# Mutating a minibinder against shark profilin-3-like

The target is profilin-3-like from Selachii (sharks), possibly a single domain of the protein.

Target sequence: MLDWKEYIASVLQDSAIADIAIVGCTPKNKKIWACRSDGVLGQITSQEVEVIIDKDRKSILQNGITIGGKKYSIIRDNMLLEKNPSMDIRTLGDEGKSICIGRLPKALMFLMGQKGVHGGVVNKKLHDLVDSLNRNDNI

Starting binder: QEIREKMNELLTKLYQEYDIDVYDLGYAFVIGDFEEFKKYLEEIAEEHPEAKEVVEEFKKLIQ

Predicted complex (target, then binder):
Amino acid sequence: MLDWKEYIASVLQDSAIADIAIVGCTPKNKKIWACRSDGVLGQITSQEVEVIIDKDRKSILQNGITIGGKKYSIIRDNMLLEKNPSMDIRTLGDEGKSICIGRLPKALMFLMGQKGVHGGVVNKKLHDLVDSLNRNDNI
Amino acid sequence: QEIREKMNELLTKLYQEYDIDVYDLGYAFVIGDFEEFKKYLEEIAEEHPEAKEVVEEFKKLIQ
Repeated sequence: MLDWKEYIASVLQDSAIADIAIVGCTPKNKKIWACRSDGVLGQITSQEVEVIIDKDRKSILQNGITIGGKKYSIIRDNMLLEKNPSMDIRTLGDEGKSICIGRLPKALMFLMGQKGVHGGVVNKKLHDLVDSLNRNDNI
Repeated sequence: QEIREKMNELLTKLYQEYDIDVYDLGYAFVIGDFEEFKKYLEEIAEEHPEAKEVVEEFKKLIQ
């Protein structure tokens, strides 16, 4: 049985990563499974998850989304793909941070890079983590 | 509206079909730095001639 609190603690040992959360994405469970107690991703809402997994992508590509009430622009949206679904978002400007959102069978993984970390680095890290979890399949 | 969806479709195509890292291209588009966007497109066309048709579709989108 995977302990999600231990899992995110191990991921946070990577100095490039500012935050991580695992959040349910099924109709019955859109609650946070694990997050940092002092992190920004701990404020993700079920409504925000619903927006992220919605089949209608037009509005979010134009207008962005919110995570914990903060607005993010969509850089790349691959969330509806069958193979390797993910979405890259960030706050804009030099002080912005990148988030990559990936899909697990019943949850989303939100991975936030530290200030100054390229969003492509965060994306690659996200996909490596998801691939590793899928191979070990205890989720 | 339609432009944003087409842009995302082309980014996805480069990433999935050609294994090209297109984060900087997407970022340049979102912030409206179209000179940087064109620079990245030309770099992709030079480094990945197999993706030339997709690059030409991008160029038409930003005219």

Every structure and effect described here is computed, not measured.

## Design 1: Y15Q, Y23F, G26S, Y27F

On binder helix 2, Y23 packs against target I75, R76, D88 and H118–G120 and hydrogen-bonds to S98. Y27 lies on target I75 and R90, while G26 and helix 1's Y15 only graze the target. How do these four mutations compare with the start, our first incumbent?

They are predicted to underperform badly, with no reliable pose. Lost hydroxyls or crowding at position 26 could contribute, but the causes cannot be separated.

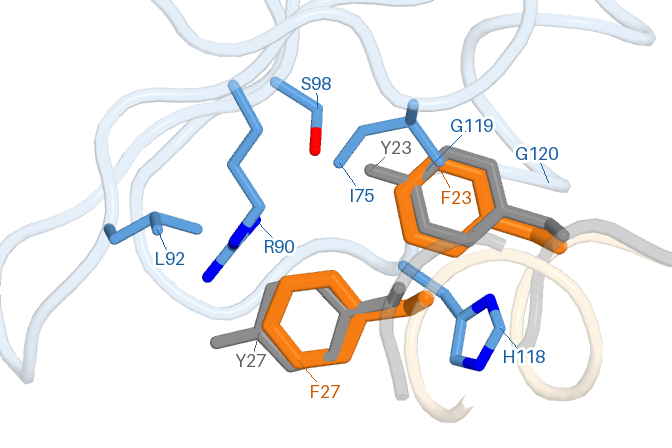
Y23F and Y27F near target I75, R90 and S98, with old side chains gray, new ones orange and target residues blue. These views use one predicted model apiece and draw its polar contacts as dashes; only those that persist from model to model count as bonds in the text.

## Design 2: Y15H, V22I, Y27M, V30A

Binder Y15 and loop residue V22 brush target R76. Y27 covers target I75 and R90, and V30 covers I75 and L92. Say we make all four mutations: gain, loss or no real change?

A large predicted loss. H15 and I22 both engage target R76, but Y23 lets go of it. M27 packs on target R90 and L92, and A30 scarcely reaches I75. Thinner cover over that hydrophobic residue may be the cost.

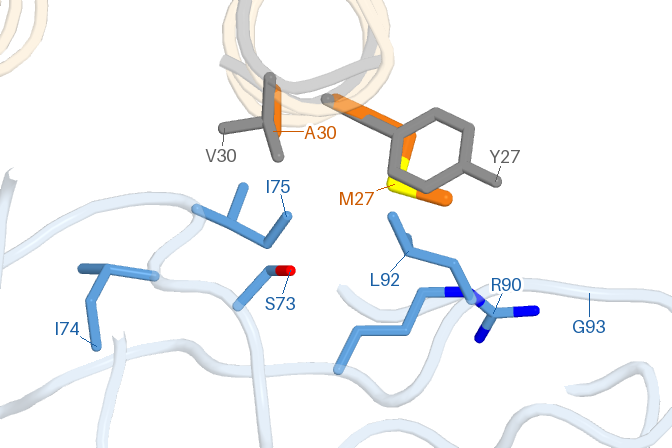
Y27M and V30A beside target I75, R90 and L92.

## Design 3: T12Y

T12, on binder helix 1, hydrogen-bonds to target N78 and packs against L81. Is tyrosine favourable here?

Unfavourable, by prediction. Y12 touches both residues but loses the hydrogen bond, and binder Q16 leaves target L81. The ring probably fits less well than a small polar side chain.

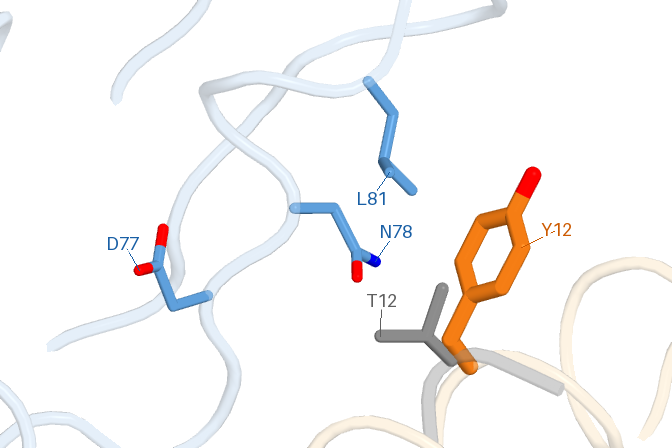
T12Y with target D77, N78 and L81.

## Design 4: G26D

Binder G26 sits on helix 2, just touching target I75. How does aspartate fare against the incumbent?

It is predicted to fare far worse, and the model cannot place the binder confidently. A charged side chain probably lacks both room and a partner beside I75.

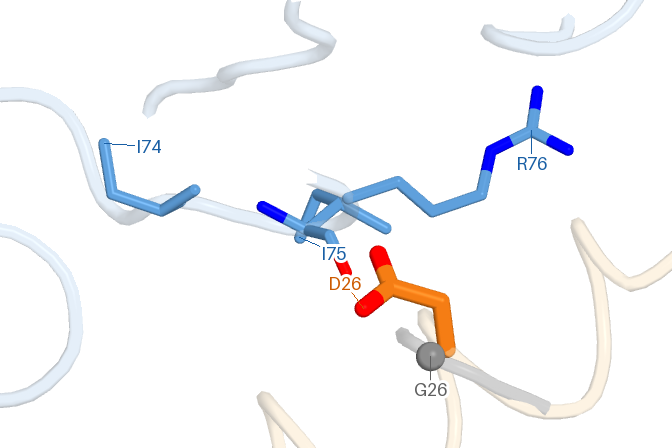
G26D laid onto the earlier pose, near target I74, I75 and R76.

## Design 5: L11I, V22Q, Y23K, G26A

Binder L11, V22 and G26 lightly touch the target's I75–R76 stretch, where Y23 packs extensively. Do these mutations bring a gain, a loss or little change?

A large predicted loss, without a dependable pose. Lysine in place of the broad ring and a methyl at position 26 are both plausible causes.

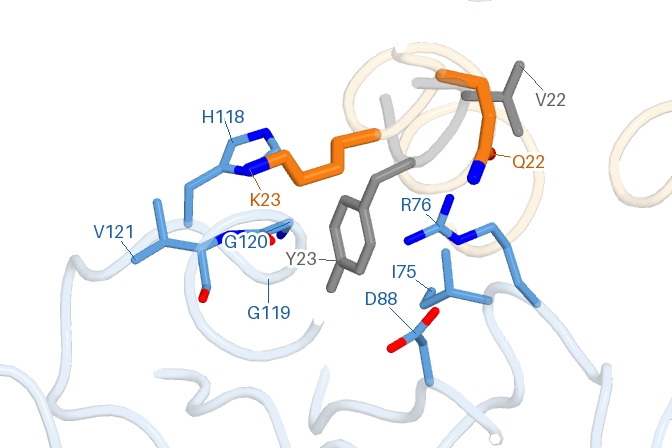
Y23K and V22Q laid onto the earlier pose, near target I75, R76 and H118.

## Design 6: L11I, Y27R

Binder L11, on helix 1, grazes target I75 and R76, and Y27 rests on I75 and R90. Is this pair favourable?

It is predicted to be strongly unfavourable. R27 keeps those contacts but brings positive charge close to target R90, and I11 makes no lasting contact. Binder V30 and I31 lose target L92, and Y23 loses G120. Repulsion may displace helix 2, though L11I could share the blame.

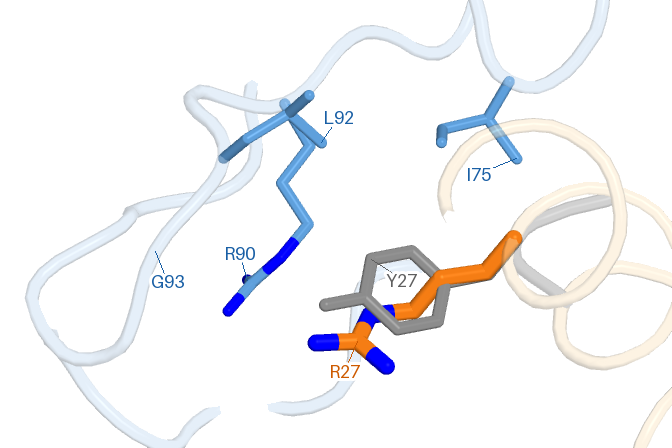
Y27R with target I75, R90 and L92.

## Design 7: R4H

R4, on binder helix 1, packs on target L61 and hydrogen-bonds to the backbone of L61 and I74. How does histidine compare?

It probably matches the incumbent, which stays. H4 gives up the hydrogen bonds and packs on target L61 and Q62. Either those bonds add little or the new packing compensates.

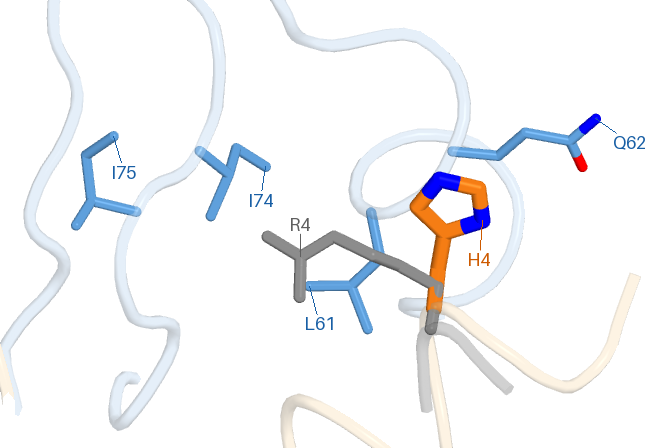
R4H with target L61, Q62 and I74.

## Design 8: N8E

One turn along, binder N8 packs against target L61 and D77 and hydrogen-bonds to the D77 backbone. Say we substitute glutamate: what happens to binding?

A predicted loss. E8 touches target L61 and Q62 but leaves D77, and binder Q16 loses target L81. Glutamate lacks asparagine's hydrogen-bond donor and may be repelled by D77.

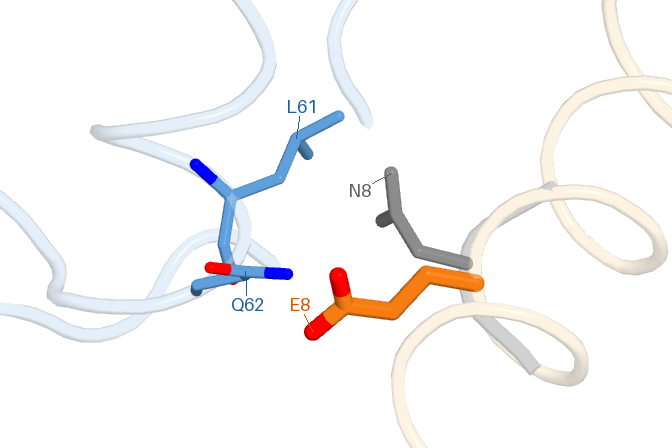
N8E near target L61 and Q62, with the old binder laid onto the new pose.

## Design 9: Y23N

Binder Y23 spans target I75, R76, D88 and H118–G120, and bonds to S98. Is asparagine favourable?

Strongly unfavourable in the prediction, which finds no convincing pose. Asparagine can hydrogen-bond, but is probably too small to replace the ring's packing.

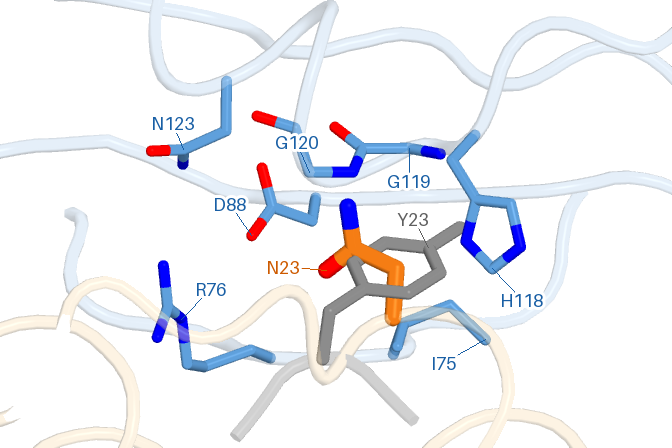
Y23N with target I75, D88 and H118–G120.

## Design 10: E5V

E5, on binder helix 1, packs against target K58. How does valine measure up?

It probably outperforms the incumbent, and is kept. V5 still touches target K58. Glutamate shows no salt bridge there, so a nonpolar group may suit the lysine's hydrocarbon stem better.

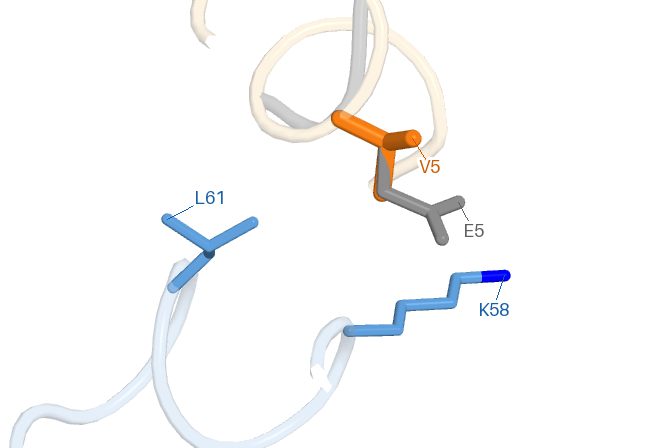
E5V beside target K58 and L61.

## Design 11: V22T

Binder V22, in the loop before helix 2, skims target R76. With threonine, should we expect a gain, a loss or neither?

A predicted gain, making this the incumbent. T22 hydrogen-bonds to target R76. Threonine keeps valine's branched shape while adding a hydroxyl, which likely explains the benefit.

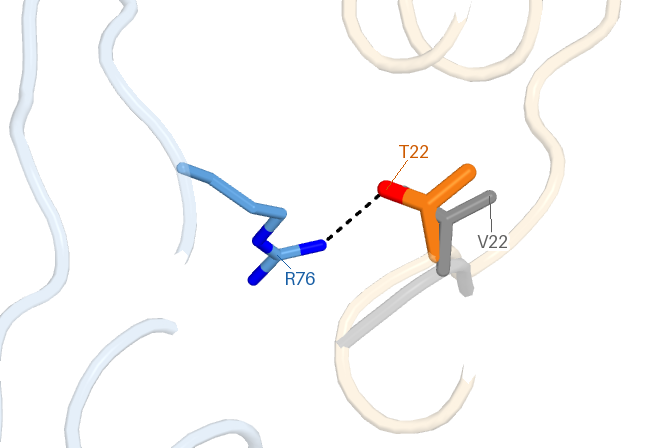
V22T with target R76.

## Design 12: E2N, F58I

Neither binder E2, near the N-terminus, nor binder F58, on helix 4, contacts the target consistently. Are these mutations favourable?

They are predicted to be favourable, and both carry forward. N2 packs on target K58 and Q62, while binder I58 stays off the interface. The new contact may help, but so might a change within the binder.

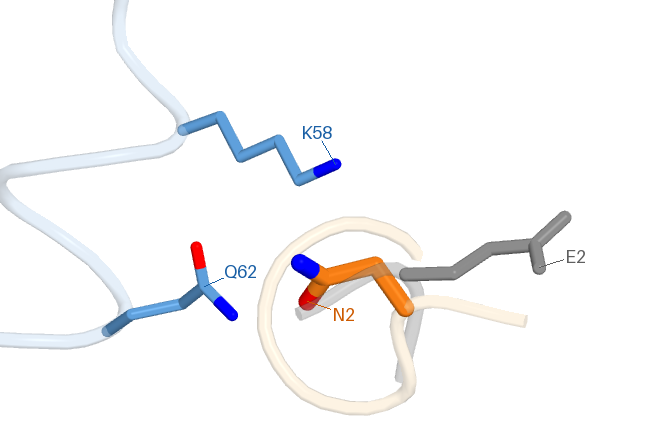
E2N beside target K58 and Q62.

## Design 13: N8P, Y15L, D21G, Y23H

In the incumbent, N8 bonds to the target's D77 backbone, Y15 packs on target L81, and loop residue D21 forms a salt bridge with target R76. Y23 keeps its broad contacts. How does replacing all four compare?

It is predicted to fall far short, with no trustworthy pose. Proline can break helix 1, glycine removes the salt bridge, and histidine shrinks the ring. Any could contribute.

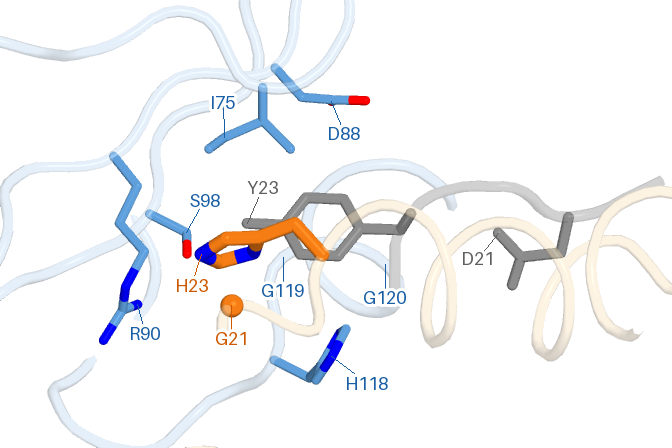
Y23H and D21G near target I75, D88, S98 and H118.

## Design 14: Y27L

Binder Y27 lies across target I75 and R90. Say we use leucine: gain, loss or no real change?

No real change is predicted, so Y27 stays. L27 holds target I75 but not R90, and binder V30 loses target L92. Hydrophobic cover of I75 seems to matter more here than aromaticity.

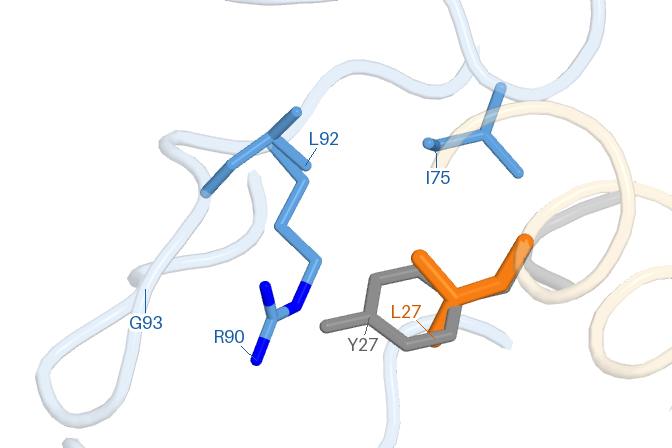
Y27L with target I75, R90 and L92.

## Design 15: Y23F

Binder Y23 packs between target I75 and H118–G120, with its hydrogen bond to S98. Is removing only the hydroxyl favourable?

Unfavourable, the model predicts, though less so than asparagine. F23 retains all the packing and loses the bond to target S98. This suggests that the ring holds the pose and the hydroxyl adds to it.

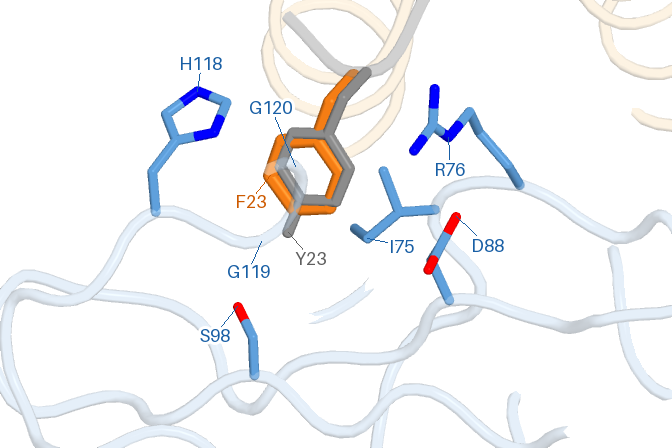
Y23F with target I75, S98 and H118–G120.

## Design 16: Q1S, L11M, E17L, V30I

Binder Q1, at the N-terminus, and L11 and E17, on helix 1, have no lasting target contacts. V30 packs on target I75 and L92. How do these mutations compare with the incumbent?

They probably outperform it, and all are kept. S1 grazes target Q62, M11 grazes I75 and R76, I30 packs on I75 alone, and L17 touches no target residue. Binder V5 gains target L61, R4 trades its backbone bond to L61 for one to Q62, and N2 loses Q62. Helix 1 may seat better, but no single mutation can be credited.

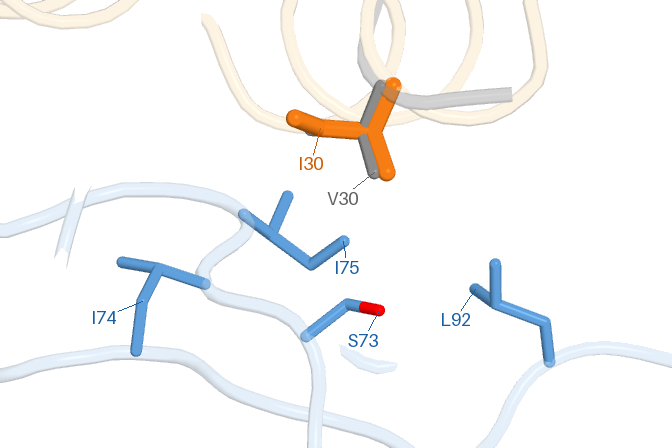
V30I near target I75 and L92.

## What this target wants

Design 16 is the best overall, with a confidently modelled interface and a predicted result far better than the start. It carries Q1S, E2N, E5V, L11M, E17L, V22T, V30I and F58I.

Final binder: SNIRVKMNELMTKLYQLYDIDTYDLGYAFIIGDFEEFKKYLEEIAEEHPEAKEVVEEIKKLIQ

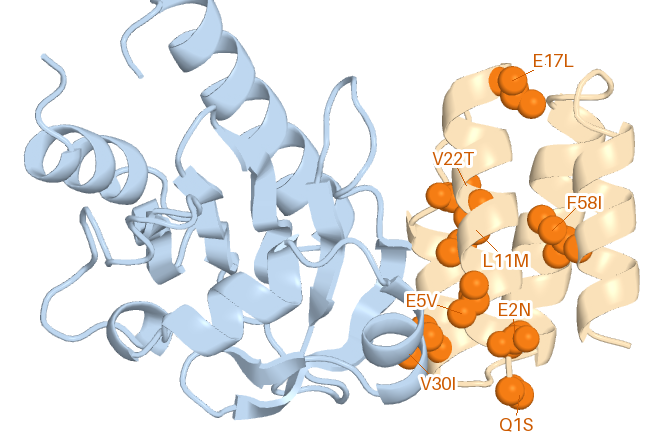
The final complex, with the target pale blue, the binder pale orange and side chains that differ from the start as orange spheres.

The predictions favour tyrosine at binder position 23, against target I75, R76, D88 and H118–G120, although its bond to S98 is absent from the final model. Around it they favour glycine at 26 and hydrophobic side chains at 27, 30 and 31, covering target I75 and L92. Tyrosine or leucine serves at 27.

Polar contacts border this patch. Binder T22 and D21 engage target R76, and D24 bonds to target H118, though neither aspartate is tested alone. On helix 1, the predictions favour valine at 5 against target K58 and L61, asparagine at 8 for the D77 backbone, and threonine at 12 for N78. Position 4 accepts arginine or histidine.

They argue against shrinking Y23, aspartate at 26, glutamate at 8 and a bulky ring at 12. With less certainty, since these come in combinations, they also discourage any other side chain at 26, alanine at 30 and positive charge facing target R90.